# Minibinder variants against a bacterial DUF2267 protein

The binder covered a mostly helical surface of a bacterial DUF2267 domain-containing protein, where exposed hydrophobic side chains lay among acidic residues and an arginine. All structures were computer models, and every effect on binding was predicted from them rather than measured.

Target sequence: MQQDQFIKQVQNRAHLPSRGDAEVATRAVLETLAERLAGNEAFQAAAQLPKGLAAYLQHEYAGTATKYTLDEFFQMVSQREGVELPQAVDHTRVVIEVLGEAISQGEINDIKVQLPPEFDAIFAGSQGEMKVKA

Starting binder, 79 residues: MSLSKEDREFLEMAAEYFEKNGKKELAELAREFLRTGSDESLSKLFAKFTEVRKTMSSWPGYAAVAYAIAWHEYSLRRQ

Co-folded model of the target and the binder:
């Protein structure tokens, strides 16, 4: 999936008024995800993405395994994006859904397995009952 | 207009959580929206979620997701 297609999917699914809003949402979610992941998982996902999106997963705090609860994860996305909490949650689920379509099934599953079970909530649209392409 | 099975489950889990944590009206509004799907019940539910979030700033993740589902549905219907 190319970068423009990724951002357009985020914009359409999250009903965002501009491409810039979709880029900010995408950045906020991917940077926060990269911080939550341990080791090289974020960098492995980045290797399957266009350069501009990969950069969000390779940011300076990537792989630090910051122990966000899911609510704290959503609050960090909210702060980074500058939106209210319910918008940040919605944008997280949308960006993660598009991410799961942009990278291999093996890589998205590796990310899911690394996260605590409560994080299944951000992958809910990608598996019903927990399958990638429903 | 109908919610996915997963989105309905989030709303049900949130209703149970809030009932057990002293927010019975929020739980009842969530269950009413689940039963009716009406614009009126959704508007009340979203407003109540917003009110309760101001006083309970730390929720289980599934409750935050339920809030977002209500927000998303409300936003779609305003168009």
């Amino acid at each position: 999936m190319q970068q423009d297609q990724f951002i357009k999917q985020v914009q359409n699914r999250a009903h965002l008024p501009s491409r810039g809003d979709a880029e900010v949402a995408t950045r906020a979610v991917l940077e926060t995800l990269a911080e939550r992941l341990a080791g090289n998982e974020a960098f492995q996902a980045a290797a399957q993405l266009p350069k501009g999106l990969a950069a969000y997963l390779q940011h300076e705090y990537a792989g630090t395994a910051t122990k966000y609860t899911l609510d704290e994860f959503f609050q960090m996305v909210s702060q980074r994006e500058g939106v209210e909490l319910p918008q940040a949650v919605d944008h997280t689920r949308v960006v993660i859904e598009v991410l799961g379509e942009a990278i291999s099934q093996g890589e998205i599953n590796d990310i899911k397995v690394q996260l605590p079970p409560e994080f299944d909530a951000i992958f809910a649209g990608s598996q019903g009952e927990m399958k990638v392409k429903a | 207009m109908s919610l996915s099975k997963e989105d309905r489950e989030f709303l049900e889990m949130a209703a149970e959580y809030f009932e057990k944590n002293g927010k019975k009206e929020l739980a009842e509004l969530a269950r009413e929206f689940l039963r009716t799907g009406s614009d009126e019940s959704l508007s009340k539910l979203f407003a109540k979620f917003t009110e309760v979030r101001k006083t309970m700033s730390s929720w289980p993740g599934y409750a935050a997701v339920a809030y977002a589902i209500a927000w998303h549905e409300y936003s779609l219907r305003r168009q």

At the start, binder helix 4 lay across target F74, P86 and V89, reaching Q87, D90 and R93. Helix 3 and the following loop met target D71 and L85, while helix 1 met target R93, A121 and A124. All edits below were to the binder.

## Trial 1: R53Y

With R53Y, predicted binding went down relative to the start. In helix 3, R53 had formed a salt bridge with target D71 and rested against target L85. Tyrosine kept only the L85 contact, and binder W59 also lost its backbone hydrogen bond to target D71. The acidic site probably favored a positive partner. The starting design was retained.

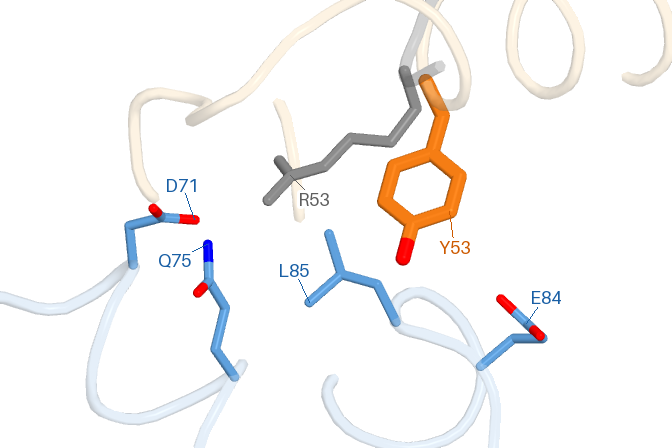
R53Y, with the old side chain in gray, the new one in orange, and target D71, Q75, E84 and L85 in blue. Each close-up shows one of several predicted models, with close polar atoms joined by dashes; the text counts only contacts that most of the models share.

## Trial 2: F46Y

F46Y was a predicted upgrade to binding. Neither ring at this helix 3 position made a lasting contact with the target, so the contacts did not explain the benefit of the added hydroxyl. The F46Y variant became the best design so far.

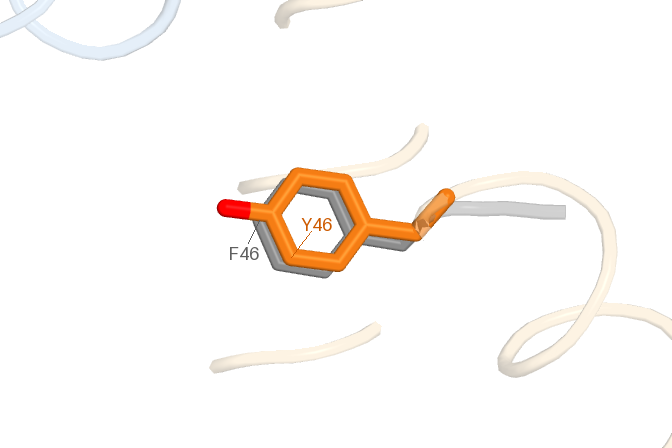
F46Y, with no target residue near enough to be drawn.

## Trial 3: R53Y

Checked in silico again, now with F46Y present, R53Y looked like a large downgrade. The tyrosine stayed against target L85 and hydrogen-bonded to target Q75, and binder A68 gained contact with target D90. These additions apparently could not replace the salt bridge to target D71, which was missing in both tyrosine variants. The edit was dropped.

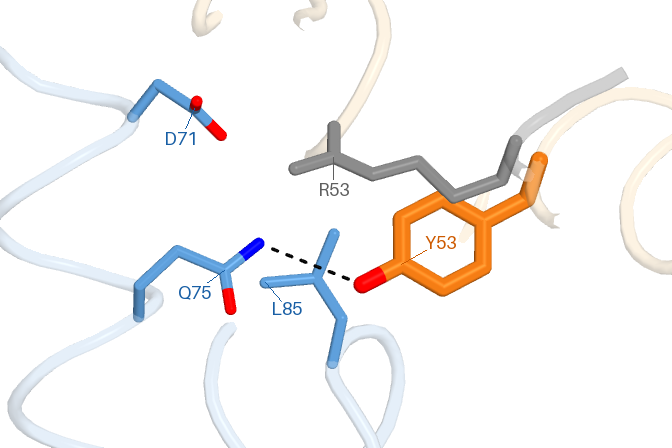
R53Y beside target D71, Q75 and L85.

## Trial 4: F10L

F10L underperformed the best design so far in the predictions. The helix 1 phenylalanine had packed against target A121, whereas leucine only grazed target R93. The smaller side chain probably could not cover the surface around that alanine, and F10 was kept.

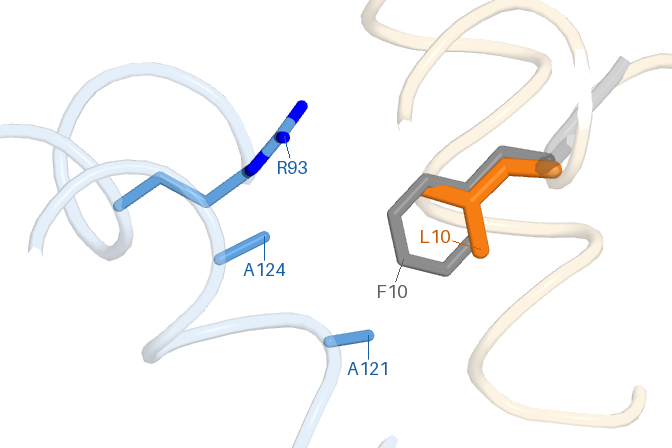
F10L beside target R93, A121 and A124.

## Trial 5: Y67W

Y67W was predicted to compromise binding. In helix 4, tryptophan kept the tyrosine's contact with target P86 and added target L85, while binder H72 gained contact with target H15. However, binder R53 lost its packing against target L85, suggesting that the larger ring competed for the same surface. Y67 stayed.

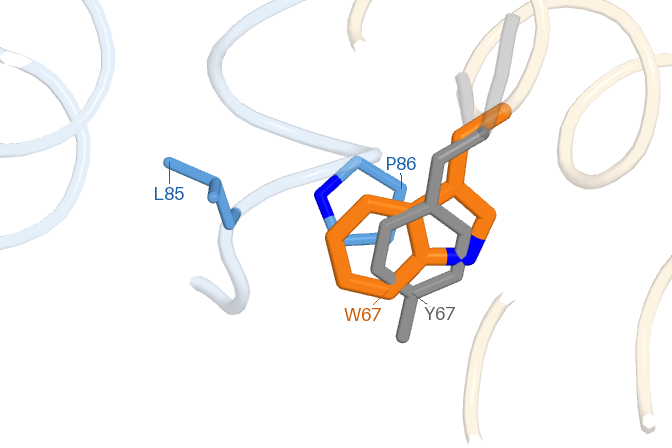
Y67W beside target L85 and P86.

## Trial 6: W71R

With W71R, computed binding fell sharply. The helix 4 tryptophan had spanned target P86, Q87 and D90, but arginine held only the first two and formed no salt bridge with the aspartate. A broad, rigid ring seemed to suit this patch better than a flexible cation, and W71 was retained.

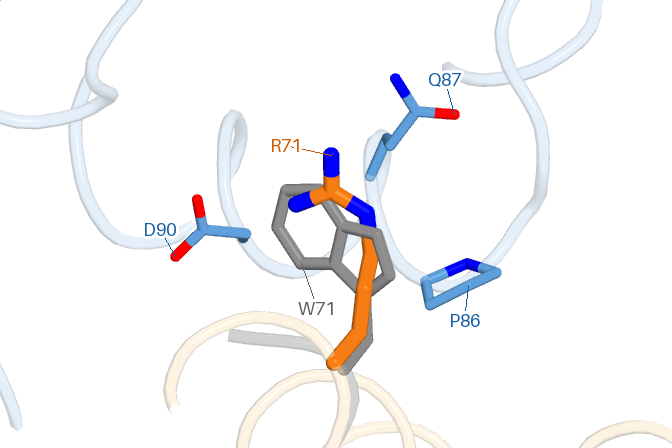
W71R beside target P86, Q87 and D90.

## Trial 7: G61V

G61V amounted to a major downgrade in predicted binding. This helix 4 glycine had lightly touched target L70, D71, F74 and E118. With valine, the binder could not be placed reliably, possibly because a branched side chain did not fit where the backbone approached the target. The edit was discarded.

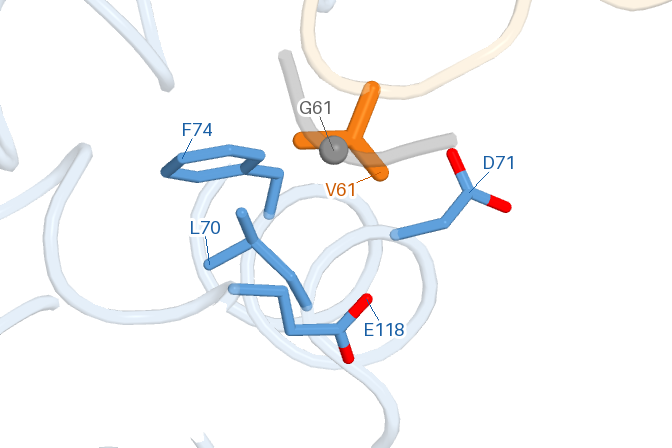
G61V among target L70, D71, F74 and E118.

## Trial 8: Y67F/H72N

In silico, Y67F/H72N looked like a wash. Phenylalanine preserved the contact with target P86 without a hydroxyl. Further along helix 4, H72 had packed against target D90 and hydrogen-bonded to it, while asparagine barely reached it. Both the hydroxyl and that bond seemed dispensable here, although the edits could have offset each other. Neither was carried forward.

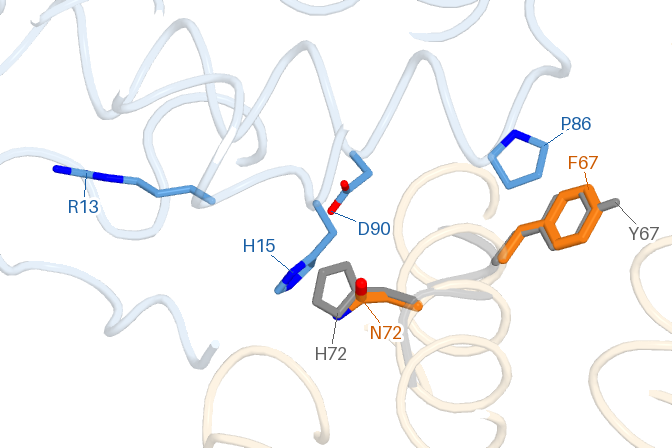
Y67F/H72N with target R13, H15, P86 and D90.

## Trial 9: A64V

A64V outperformed the best design so far in predicted binding. Alanine in helix 4 had touched only target F74, whereas valine reached target D71, F74 and L85. Its two extra methyl groups probably filled spare room over this largely hydrophobic patch. A64V was carried forward with F46Y.

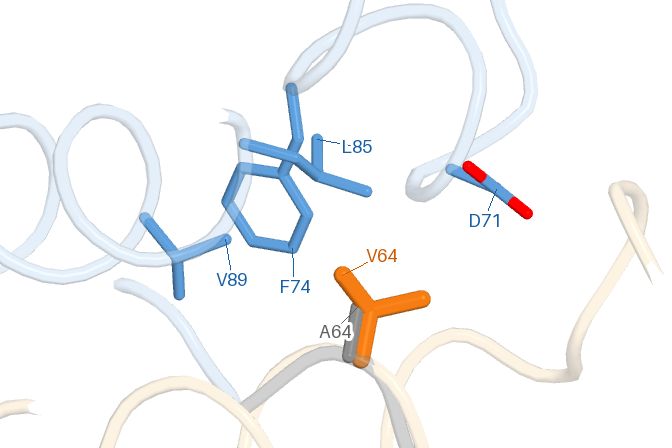
A64V among target D71, F74, L85 and V89.

## Trial 10: D7K/A68L

D7K/A68L was predicted to compromise binding severely. D7 in helix 1 had formed a salt bridge with target R93, and A68 in helix 4 had sat against target P86 and V89. The variant had no dependable bound arrangement. Charge repulsion from lysine and crowding by leucine were both plausible, but could not be separated. Both edits were dropped.

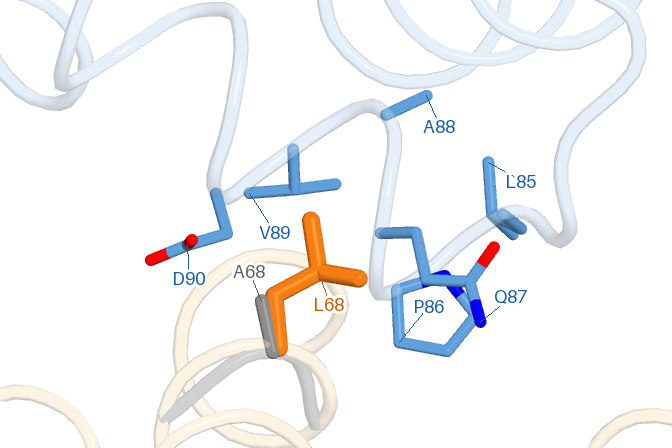
A68L, with the variant laid onto the earlier design's pose, near target L85, P86, V89 and D90.

## Trial 11: D7W/W59Y

With D7W/W59Y, predicted binding dropped steeply, and no convincing pose emerged. Tryptophan removed the charge that had paired with target R93. Tyrosine replaced a loop residue whose backbone had hydrogen-bonded to target D71, and may have altered the loop's shape. Either edit could have been responsible, and neither was kept.

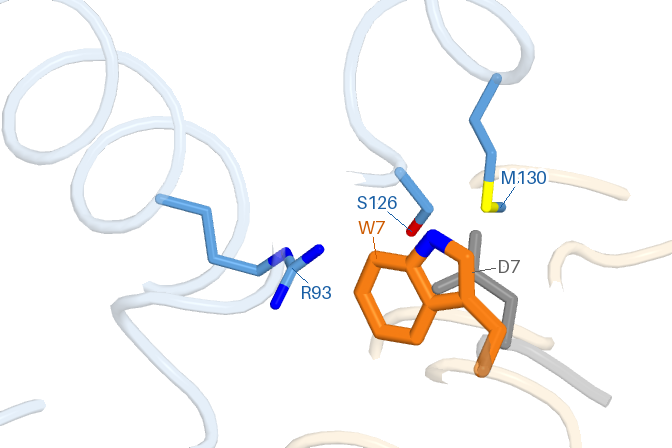
D7W with target R93, S126 and M130.

## Trial 12: W71L

W71L was a large downgrade to modelled binding. Like arginine before it, leucine contacted target P86 and Q87 but lost target D90. Hydrophobicity alone therefore seemed insufficient, and the reach of the tryptophan ring was the likelier requirement. W71 again stayed.

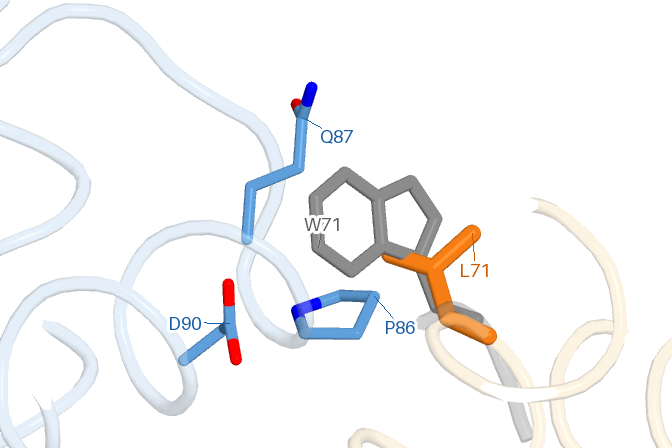
W71L beside target P86, Q87 and D90.

## Trial 13: D7E/L42V

Checked computationally, D7E/L42V looked like an upgrade. The pose shifted, and the salt bridge to target R93 passed from binder position 7 to binder E6, leaving E7 without a steady partner on the target. Position 42 in helix 3 made no consistent target contact before or after. The new arrangement may have suited the arginine better, but neither edit could be credited alone. Both joined F46Y/A64V in the best design so far.

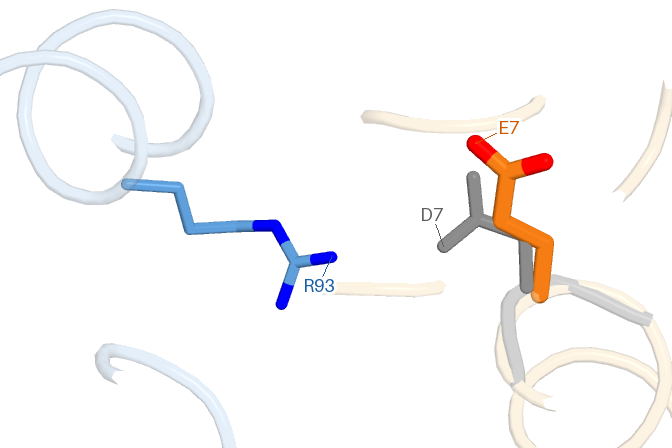
D7E with target R93.

## Trial 14: K5I/Y67F

K5I/Y67F fell far short of the best design so far in the predictions. The binder moved, position 67 lost its packing against target P86, and binder E6 lost its salt bridge to target R93. Position 5 in helix 1 had no stable target contact with either side chain. Y67F had been tolerated in trial 8, which cast suspicion on K5I, but the background also differed. The pair was rejected.

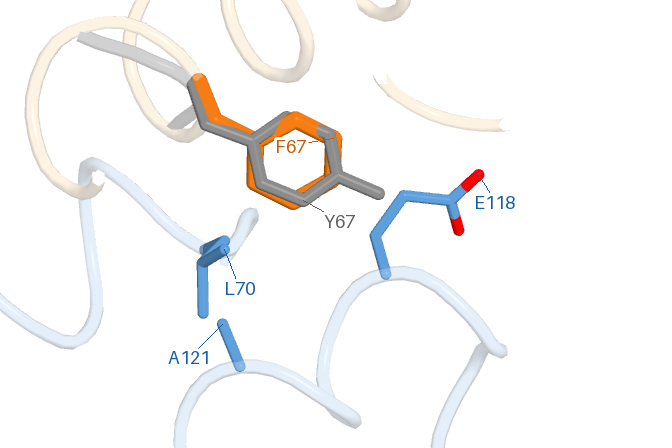
Y67F, with the old binder laid onto the new pose, and target L70, E118 and A121.

## Trial 15: W59K/V64I

W59K/V64I would probably compromise binding badly, according to the models. W59 had supplied the backbone hydrogen bond to target D71, and V64 had fitted against target D71, F74 and L85. No reliable placement was found for the variant. Isoleucine may have overfilled the space, or lysine may have unsettled the loop. Neither edit was retained.

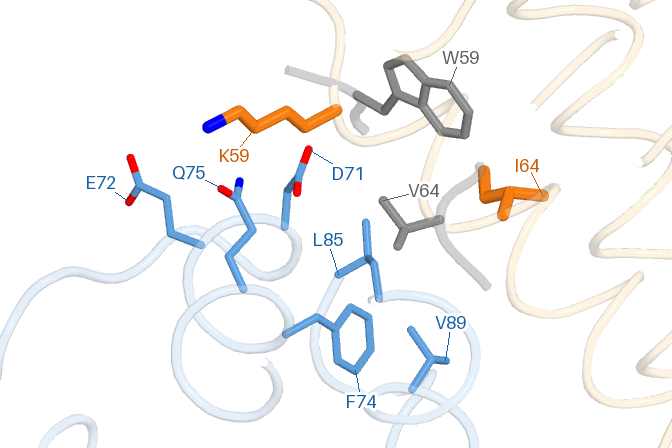
W59K/V64I, with the variant laid onto the earlier design's pose, near target D71, F74, Q75 and L85.

## Trial 16: W59L

With W59L, expected binding went down. The backbone hydrogen bond to target D71 survived, so the contacts left the decline unexplained. The tryptophan ring may have helped support the binder's loop, and it was kept.

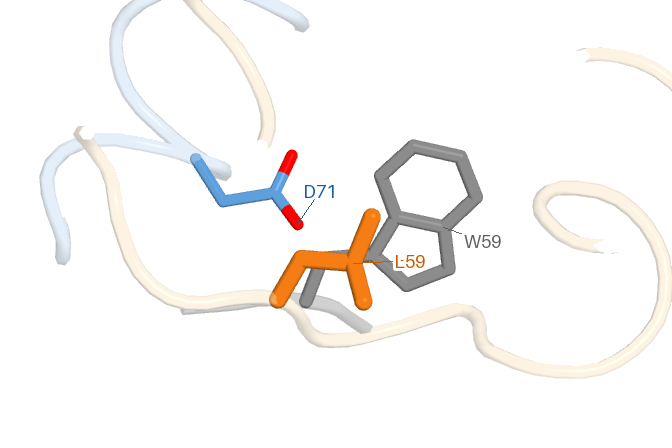
W59L beside target D71.

## Trial 17: E6R/S58D

E6R/S58D came out as a predicted downgrade. E6 had paired with target R93 and packed against target A124, whereas arginine only brushed target D120, A124 and G125. In the loop, position 58 remained at the fringe of target D71, now with a like charge. The lost salt bridge was a plausible cause, though repulsion at the loop could have contributed. Both edits were dropped.

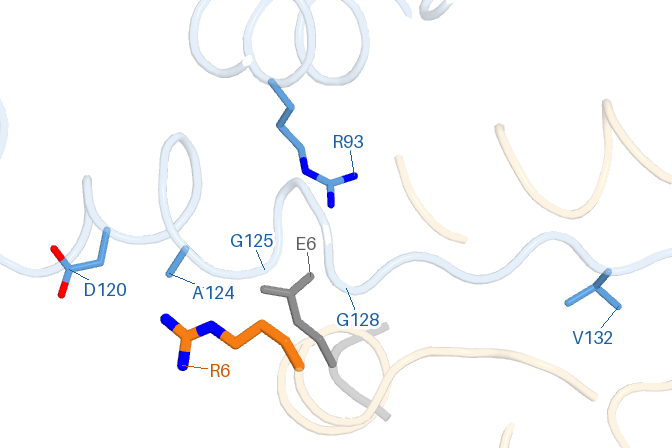
E6R with target R93, D120, A124 and G125.

## Trial 18: S4F/Y67Q

In silico, S4F/Y67Q looked like a severe downgrade, and the complex could not be modelled with confidence. S4, in the loop before helix 1, had made no steady target contact, while Y67 had lain against target P86. Aromatic rings often pack well on proline, so glutamine may have cost a useful contact, but the bulky F4 could also have interfered. Neither edit was kept.

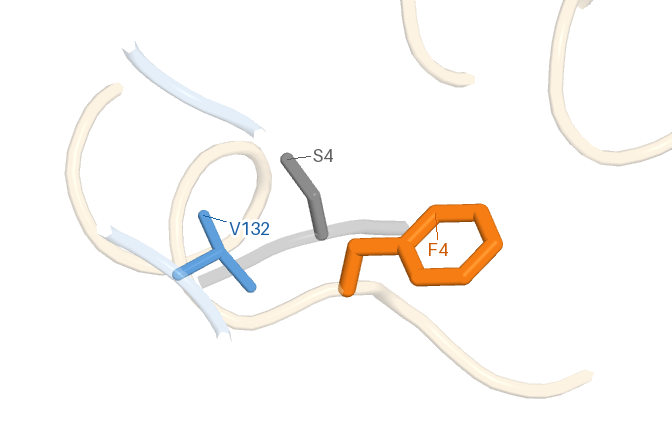
S4F, with the variant laid onto the earlier design's pose, near target V132.

## The best design overall

The best design was the trial 13 variant, carrying D7E/L42V/F46Y/A64V. Its predicted binding was far better than that of the start, and its interface was modelled with confidence.

Final sequence: MSLSKEEREFLEMAAEYFEKNGKKELAELAREFLRTGSDESVSKLYAKFTEVRKTMSSWPGYAVVAYAIAWHEYSLRRQ

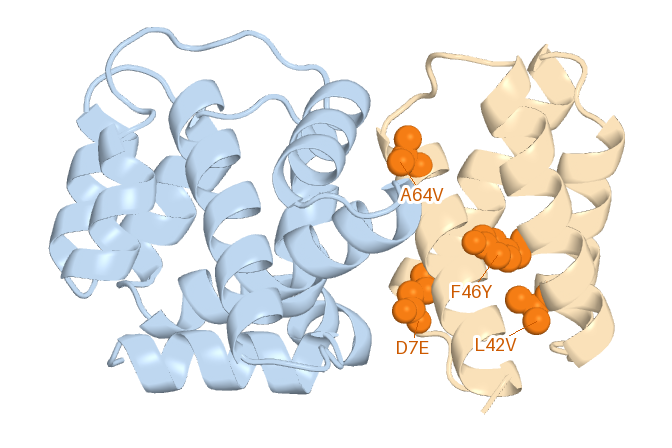
The final complex, with the target in pale blue, the binder in pale orange, and side chains that differ from the start as orange spheres.

## What this target wants from a binder

The predictions favored a helix 4 with small residues at its closest approaches and aromatic rings further along. Glycine suited position 61, where its backbone hydrogen-bonded to target E118 in the final model. Valine suited position 64 better than alanine, reaching target D71, F74 and L85. Binder V65 covered target F74, and binder A68 sat against target P86 and V89. Binder Y67 lay on target P86, while binder W71 spanned target P86, Q87 and D90.

Around this center, the models favored complementary charges: binder R53 for target D71, and an acid in helix 1, finally E6, for target R93. They also preferred aromatic residues to leucine at binder F10, against target A121, and at binder W59, whose backbone bonded to target D71. F46Y and the D7E/L42V pair improved predicted binding although the new side chains made no steady target contact.

The predictions argued against giving up either salt bridge, adding bulk at position 61, enlarging Y67 to tryptophan, or removing the rings at positions 10, 59 and 71. Isoleucine at 64, glutamine at 67 and leucine at 68 were also suspect, though each was tried only alongside another edit.